# Antibody Fv variants against a Legionella DUF1840 domain-containing protein

Target, the Legionella DUF1840 domain-containing protein: MLVKFVSDAYENIVMFEKVARELISMMGHSGEIPGALTEEQIPEALAMLQSALEKQRQAPSKQGFDDEEEEKPVSLSNRAFPLVNMLKSAAREKADVLWDFQ

Starting Fv, numbered sequentially along each chain: VH: EVQLVQSGAEVKKPGSSVKVSCKASGGTFSKFAISWVRQAPGQGLEWMGAIYAIFGKTNYAQKFQGRVTITADESTSTAYMELSSLRSEDTAVYYCARRARGGGRLAYWGQGTLVTVSS VL: NFMLTQPHSVSESPGKTVTISCTRSSGSIGLHRLQWYQQRPGSAPTTVIYEDSKRPSGVPDRFSGSIDSSSNSASLTISGLKTEDEADYYCQSKGGELFLLIFGGGTKLTVL

Here is the predicted structure of the unmutated complex.
């Protein structure tokens, strides 16, 4: 399933549910879909998300013996980039952020 | 350029319901919250609730919980406010208003709909 | 949540300056965006100040907004008063719940 994020301060973002749930959890949110962050909650949520992404980026990578055919997935940091920008813009504009299944 | 056009005045009996429409034109409807604000004769502005149309996400003032329902139709760019169990003190002008980006600012207002509740 | 308190009425002569206050009951007024609306009789409100001190296009620069942290209040100042400024004025800020808006009680401005 796809999850859509919306804010007055940014263009809409759509992502796969698995990715969305992981990012929502990294923001320190309960993980409910649908859900929302009020403007007052966004600075802390942004800080938590950025911290969690940095920790995940530095986690050790594991490879099996036959990994040479494995394609590299797009990193979670790259997939998170639009949401990080939405949260930054929402913090500047004092806007809410909402999400629900598309 | 953004315009909000509301449905016409209504006269209602106590205990009935009213549904006021608010049609938006000249801009993006679903990306901005639509608030409903009422004003009793000689009184101030009172926020009733709002909807974010893209999800049908609503929130209502506690005073109106259980009596107000706010909906939206994206295909017609129209929001609706329904108030049930009407009383004489619900006599008021009902406005829809669209938020602008940031700060909770209501940048665009409908012309208002007078609802008169009389026995 | 909080309340926004305004004087019930103010009056002043044409050409003079008037200030309408808006006092916030809890939380710092300087940490929240504050709007001012003008409402003429029989008309919908229109924005005259947003984000504490910004003017929408078409609002004359004789309208100004300010914040006073020491009194936890906002002020709408109208200089060079004209008879057309006679209206009701409301301050407004966002509440803590989703979409919640809090209005002041309104101030009737009379231009004598």
């Amino acid at each position: 399933m796809l999850v859509k994020f919306v804010s007055d301060a940014y263009e809409n973002i759509v992502m796969f549910e698995k990715v969305a749930r992981e990012l929502i959890s990294m923001m320190g949110h309960s993980g409910e879909i649908p859900g929302a962050l009020t403007e007052e909650q966004i600075p802390e949520a942004l800080a938590m998300l950025q911290s969690a992404l940095e920790k995940q980026r530095q986690a050790p990578s594991k490879q099996g013996f036959d990994d040479e055919e494995e394609e590299k997935p797009v990193s979670l940091s790259n997939r998170a980039f639009p949401l990080v920008n939405m949260l930054k813009s929402a913090a500047r504009e004092k806007a809410d952020v909402l999400w629900d299944f598309q | 350029e953004v315009q909000l056009v509301q449905s016409g005045a209504e006269v209602k009996k106590p205990g009935s319901s009213v549904k006021v429409s608010c049609k938006a034109s000249g801009g993006t409807f679903s990306k901005f919250a639509i608030s409903w604000v009422r004003q009793a004769p000689g009184q101030g502005l009172e926020w009733m609730g709002a909807i974010y149309a893209i999800f049908g996400k609503t929130n209502y003032a506690q005073k109106f919980q259980g009596r107000v329902t706010i909906t939206a139709d994206e295909s017609t760019s129209t929001a609706y406010m329904e108030l049930s169990s009407l009383r004489s003190e619900d006599t008021a002008v009902y406005y829809c208003a669209r938020r602008a980006r940031g700060g909770g600012r209501l940048a665009y207002w409908g012309q208002g709909t007078l609802v008169t509740v009389s026995s | 949540n909080f309340m926004l308190t305004q004087p019930h009425s103010v009056s002043e002569s044409p050409g003079k300056t008037v200030t309408i206050s808006c006092t916030r009951s809890s939380g710092s007024i300087g940490l929240h965006r504050l709007q001012w609306y003008q409402q003429r009789p029989g008309s919908a409100p229109t924005t005259v100040i947003y984000e504490d001190s910004k003017r929408p296009s078409g609002v004359p620069d004789r309208f100004s907004g300010s914040i006073d942290s020491s009194s936890n209040s906002a002020s709408l100042t109208i200089s060079g008063l004209k008879t057309e400024d006679e209206a009701d004025y409301y301050c407004q800020s966002k509440g803590g719940e989703l979409f919640l808006l809090i209005f002041g009680g309104g101030t009737k401005l009379t231009v004598l």

All structures and outcomes here come from computational prediction, not from measurement.

## Round 1: heavy-chain Y52R/K57T

Both mutations lie in CDR-H2, where heavy-chain Y52 rests against target L98 and heavy-chain K57 makes no lasting contact. If tested, Y52R/K57T should come out ahead of the starting design, and it becomes the parent sequence.

R52 still touches target L98 and adds salt bridges to target D8 and D96, while T57 also settles against L98. Either charge pairing or better coverage of the leucine could explain the gain, so neither mutation can take sole credit.

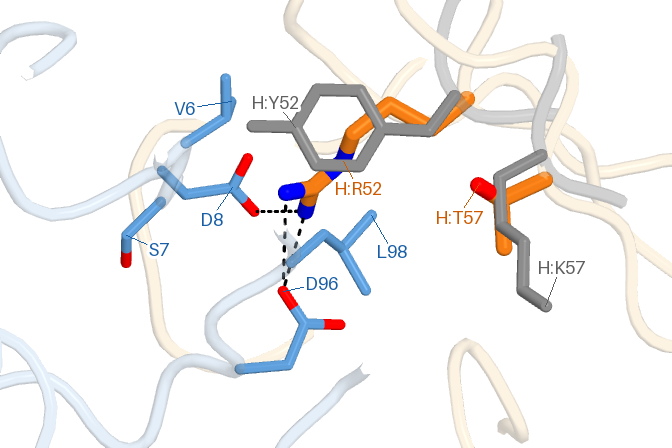
Heavy-chain Y52R/K57T, with old side chains in gray, new ones in orange, and target V6, S7, D8, D96 and L98 in blue. Only one of the repeated predictions is pictured each time, with dashes for its possible hydrogen bonds; only those that persist from model to model count as bonds in the text.

## Round 2: heavy-chain R99K

In the parent sequence, heavy-chain R99 of CDR-H3 forms a salt bridge with target D8. There is reason to expect that R99K strengthens binding, and it is carried forward.

K99 keeps the bridge, and heavy-chain R101 moves its hydrogen bond from the backbone of target D8 to that of A9. Heavy-chain G102 and G103 gain backbone hydrogen bonds to target D8 and K94, respectively, although heavy-chain R52 loses its bridge to target D96. The slimmer lysine may let the loop seat more closely.

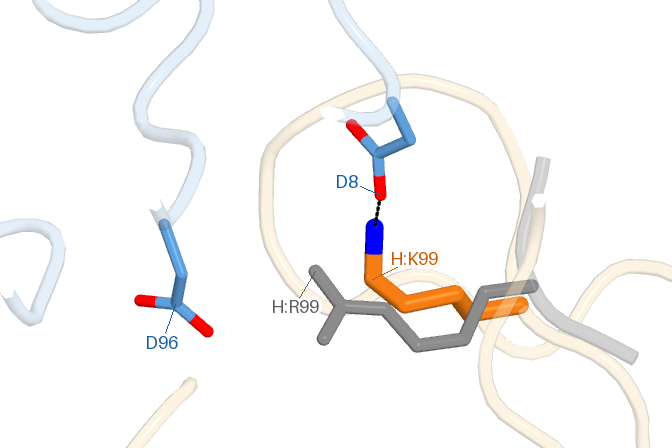
Heavy-chain R99K with target D8 and D96.

## Round 3: heavy-chain F55V

Heavy-chain F55 in CDR-H2 lies across the target strand residues K4, V6, L98, W99 and D100. Our model suggests that F55V severely hinders recognition, so the parent sequence stands.

The variant cannot be placed reliably on the target. A short, branched valine probably covers too little of this broad patch.

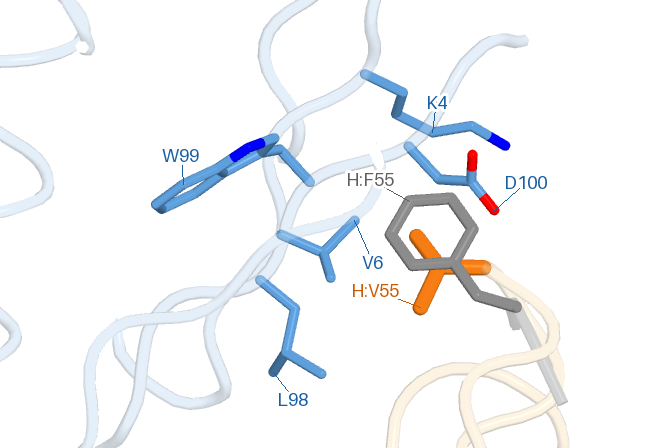
Heavy-chain F55V with target K4, V6, L98, W99 and D100.

## Round 4: heavy-chain F55Y

F55Y adds a hydroxyl to the same heavy-chain ring, over target V6, L98 and their neighbors. Predicted affinity drops sharply, and the mutation is set aside.

Again, no dependable binding arrangement emerges. Since the ring is preserved, the site may lack room for the hydroxyl, or a partner to compensate for burying it.

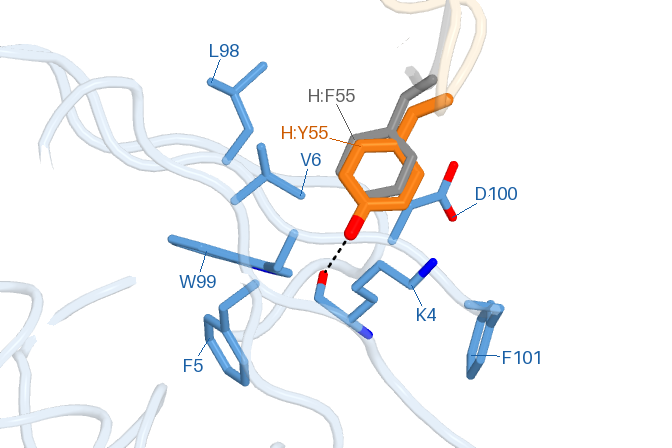
Heavy-chain F55Y with target K4 to V6 and L98 to F101.

## Round 5: light-chain G96D

Light-chain G96 in CDR-L3 only grazes target T38 and E40. Should G96D be made, recognition is expected to deteriorate, so glycine stays.

The new aspartate sits near target E40, and repulsion between the carboxylates is a likely cause. Light-chain K94 also trades its salt bridge with target D96 for one with E40, and light-chain R33 loses its polar contacts with target E93.

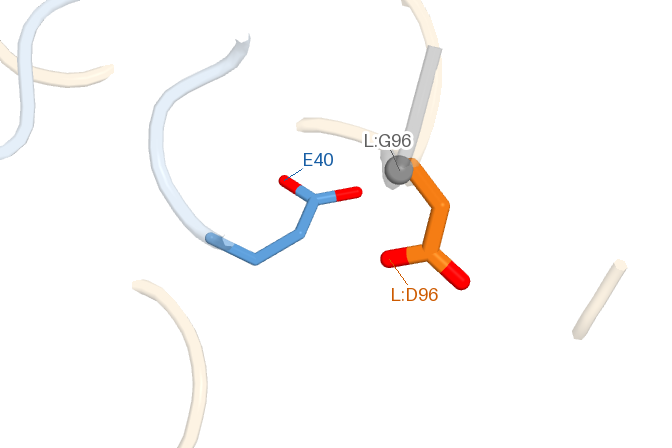
Light-chain G96D with target E40.

## Round 6: heavy-chain F32S

Heavy-chain F32 in CDR-H1 presses against target D8. If tested, F32S should fall far behind the parent sequence, which is retained.

Serine scarcely reaches D8, which also loses its salt bridge with heavy-chain K99 and its hydrogen bond with heavy-chain G102. The ring may help hold this target loop in position against CDR-H3.

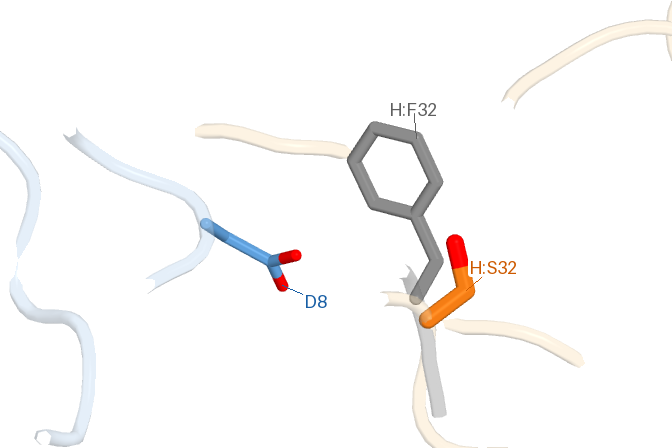
Heavy-chain F32S with target D8.

## Round 7: heavy-chain F55L

F55L puts an aliphatic side chain in place of the heavy-chain ring that spans target K4, V6 and L98 to D100. Weaker binding is expected, and phenylalanine remains.

Leucine preserves most of these contacts but no longer reaches target K4. It is larger than valine and lacks tyrosine's hydroxyl, which may explain the milder penalty, yet it apparently covers the strands less well than phenylalanine.

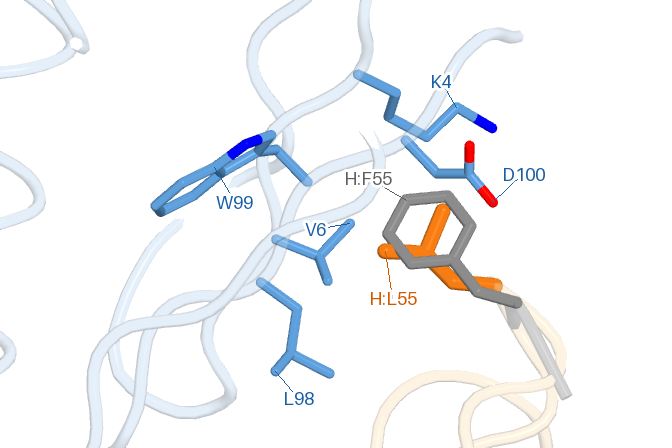
Heavy-chain F55L with target K4, V6, L98, W99 and D100.

## Round 8: heavy-chain R101S/G103S

In CDR-H3, heavy-chain R101 lies against target A9 and hydrogen bonds to its backbone, while heavy-chain G103 pairs backbone to backbone with target E93 and K94. Our model suggests that R101S/G103S greatly impairs recognition, and neither mutation is kept.

Neither serine holds a stable contact, and the bond from heavy-chain G102 to target D8 disappears. The loop may need arginine's reach, glycine's conformational freedom, or both.

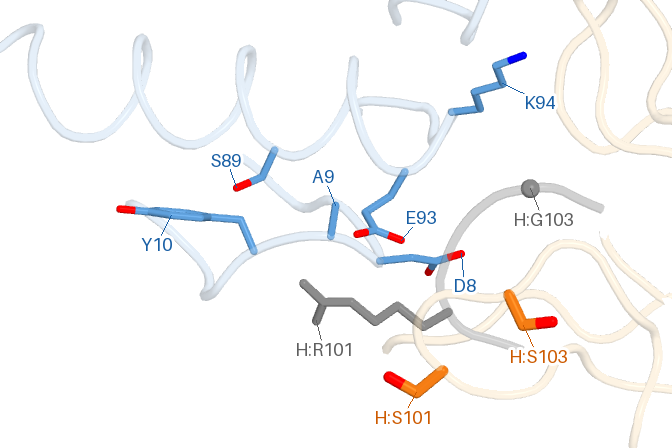
Heavy-chain R101S/G103S with target D8, A9, Y10, S89, E93 and K94.

## Round 9: light-chain K94N

Light-chain K94 in CDR-L3 leans on target E39 and forms salt bridges with it and with target D96. For K94N, computed affinity is down by a wide margin, leaving the parent sequence unchanged.

Asparagine still touches E39 and hydrogen bonds to it, but a neutral amide cannot replace the salt bridges. Heavy-chain K99 and G102 also lose their bonds to target D8, suggesting that the lysine helps orient the whole Fv.

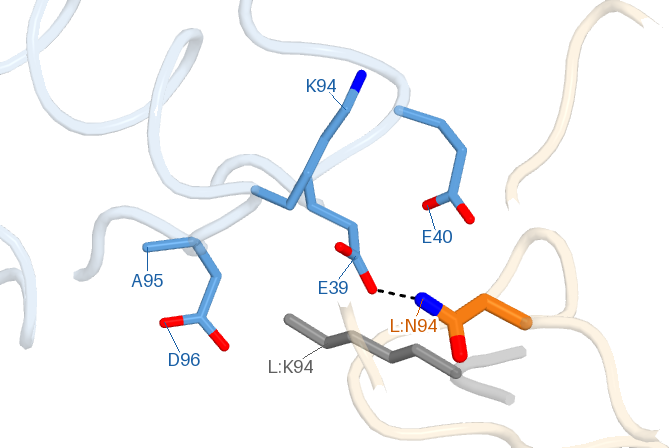
Light-chain K94N with target E39, E40, K94, A95 and D96.

## Round 10: heavy-chain K99H

K99H replaces the heavy-chain lysine that pairs with target D8. Should it be made, recognition is predicted to continue essentially unaltered, and the parent sequence keeps lysine.

Histidine has no persistent target contact, so the salt bridge at this position appears dispensable. Compensation may come from heavy-chain R52, which bridges to target D96 again, and heavy-chain R101, which now rests on target D8.

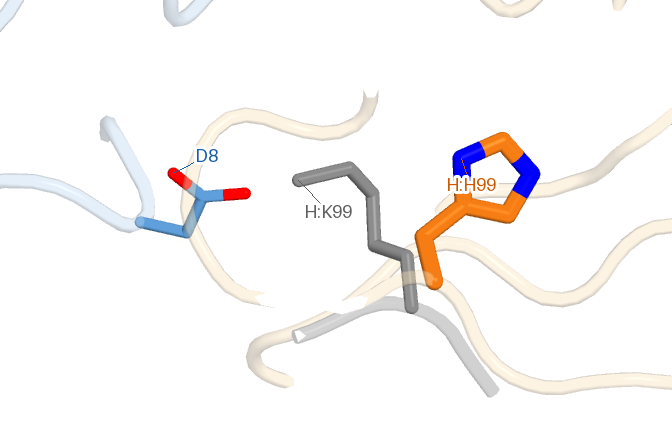
Heavy-chain K99H with target D8.

## Round 11: heavy-chain A100Q/light-chain H32Y

Heavy-chain A100 in CDR-H3 brushes target D8, and light-chain H32 in CDR-L1 just reaches target E39. If tested, A100Q/H32Y should trail the parent sequence by a long way, and the pair is dropped.

Glutamine finds no steady partner, while tyrosine lies against target E40. Backbone bonds from heavy-chain G102 to target D8, and from heavy-chain G103 and light-chain L31 to target K94, are lost. Added bulk may displace the loops, but either mutation could be responsible.

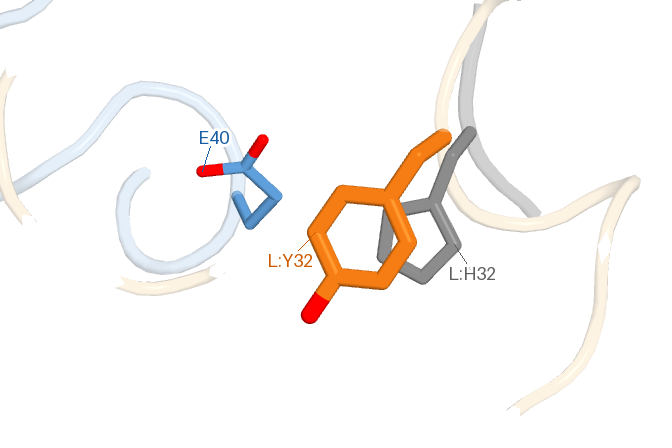
Light-chain H32Y with target E40, the old binder overlaid on the new pose.

## Round 12: heavy-chain R52L

In the current parent sequence, heavy-chain R52 makes only glancing contact with target V6, S7, D8 and L98. There is reason to expect stronger binding from R52L, which joins the parent sequence.

Leucine nestles against target L98, and heavy-chain K31 gains hydrogen bonds to target N12 and the backbone of target S7. A compact nonpolar side chain plausibly suits this spot better than an arginine whose salt bridges come and go between variants.

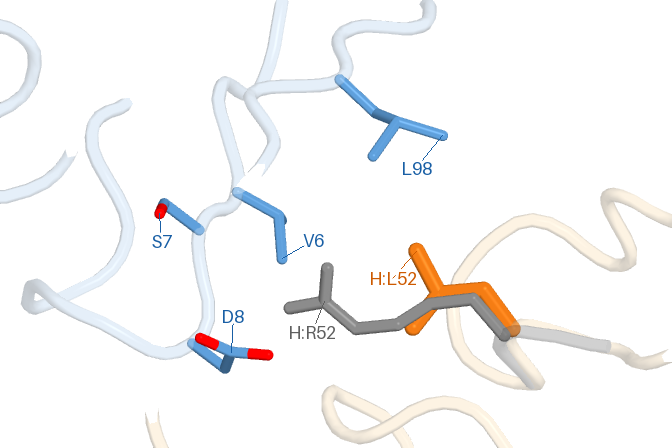
Heavy-chain R52L with target V6, S7, D8 and L98.

## Round 13: heavy-chain G103P

Heavy-chain G103 in CDR-H3 forms main-chain hydrogen bonds with target E93 and K94. Our model suggests that G103P hinders recognition, so it is not adopted.

Proline touches target K94, but those hydrogen bonds are gone, as is the one from heavy-chain G102 to target D8. Proline lacks an amide hydrogen and restricts the backbone, both of which probably disfavor this close pairing.

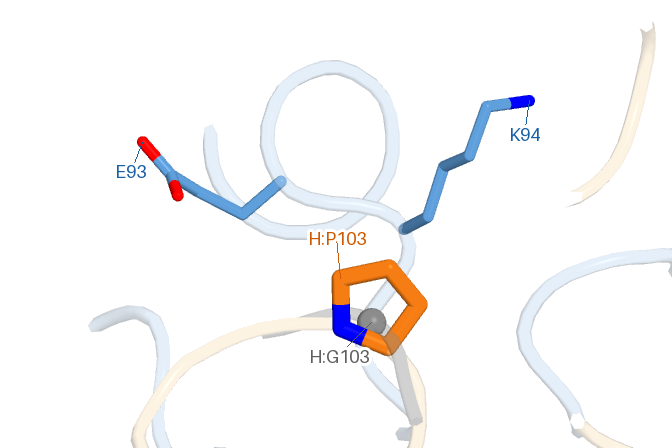
Heavy-chain G103P with target E93 and K94.

## Round 14: light-chain L31I

Light-chain L31 in CDR-L1 has only marginal contact with target K94. Predicted affinity is about flat for L31I, and leucine stays.

Isoleucine hydrogen bonds to target K94 through its backbone, while target E39 gains contact with light-chain H32 and a salt bridge with light-chain K94. The contacts do not explain why these additions bring no clear benefit.

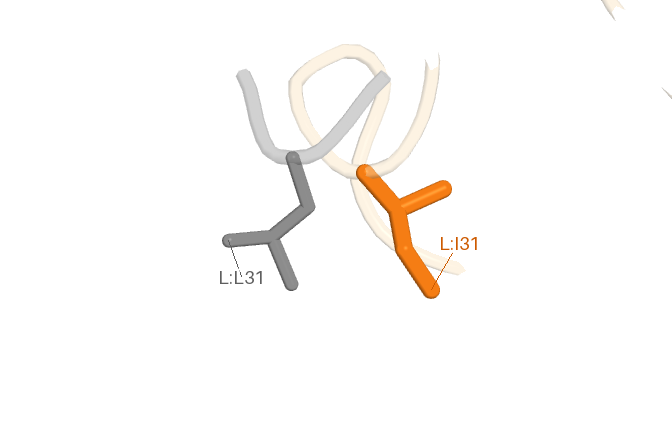
Light-chain L31I, with no target residue near enough to draw.

## Round 15: heavy-chain K99N/light-chain G95I

Heavy-chain K99 forms a salt bridge with target D8, and light-chain G95 in CDR-L3 skims target E40. Should K99N/G95I be made, recognition is expected to deteriorate severely, so the parent sequence stands.

The prediction yields no trustworthy placement from which to read contacts. Because K99H tolerates losing the salt bridge, crowding by isoleucine is a plausible cause, although neither mutation is examined alone.

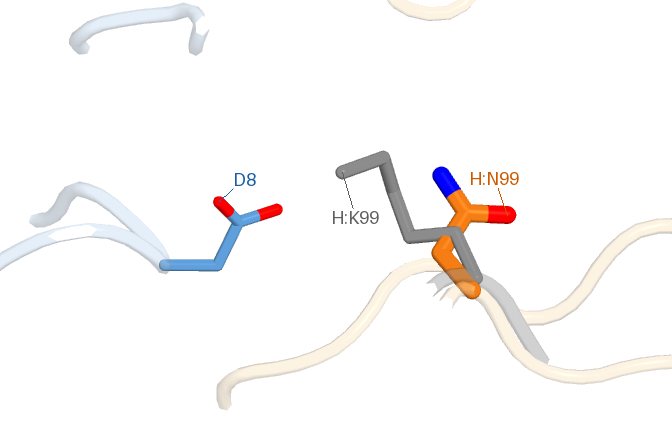
Heavy-chain K99N with target D8, the variant overlaid on the earlier design's pose.

## Final sequence

The best design overall comes from round 12 and carries heavy-chain Y52L/K57T/R99K with an unchanged light chain. It is predicted to bind far better than the starting Fv, with a confidently modelled interface.

Final Fv: VH: EVQLVQSGAEVKKPGSSVKVSCKASGGTFSKFAISWVRQAPGQGLEWMGAILAIFGTTNYAQKFQGRVTITADESTSTAYMELSSLRSEDTAVYYCARKARGGGRLAYWGQGTLVTVSS VL: NFMLTQPHSVSESPGKTVTISCTRSSGSIGLHRLQWYQQRPGSAPTTVIYEDSKRPSGVPDRFSGSIDSSSNSASLTISGLKTEDEADYYCQSKGGELFLLIFGGGTKLTVL

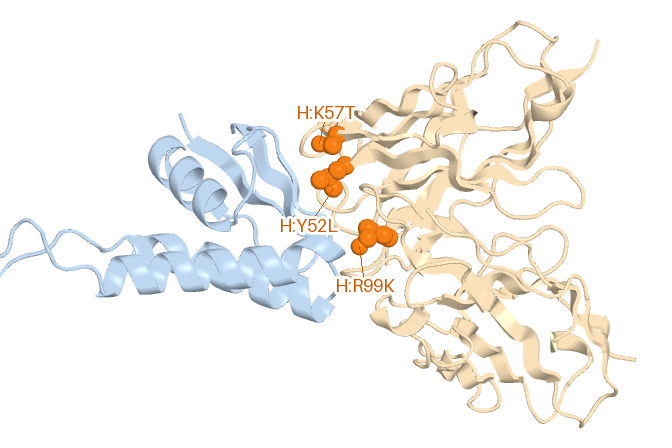
The final complex, with the target in pale blue, the binder in pale orange, and side chains that differ from the start as orange spheres.

## What this target wants from a binder

The predictions favor nonpolar coverage of the target strands around V6 and L98. Phenylalanine at heavy-chain 55 outperforms every replacement tried, and leucine is preferred to arginine at heavy-chain 52. Heavy-chain I54 and T57 and light-chain L98 complete the patch, though their individual contributions are untested.

Around target D8, A9, E93 and K94, the predictions favor phenylalanine at heavy-chain 32 and a closely seated CDR-H3 bearing R101, G102 and G103. Lysine outperforms arginine at heavy-chain 99, and histidine does about as well as lysine. Near target E39 and D96, a positive side chain at light-chain 94 is preferred.

The predictions disfavor shrinking either phenylalanine, adding a hydroxyl at heavy-chain 55, placing an acid beside target E40, and introducing proline at heavy-chain 103. Extra bulk at heavy-chain 100 or light-chain 32 and 95 is also suspect, although that evidence comes only from paired mutations.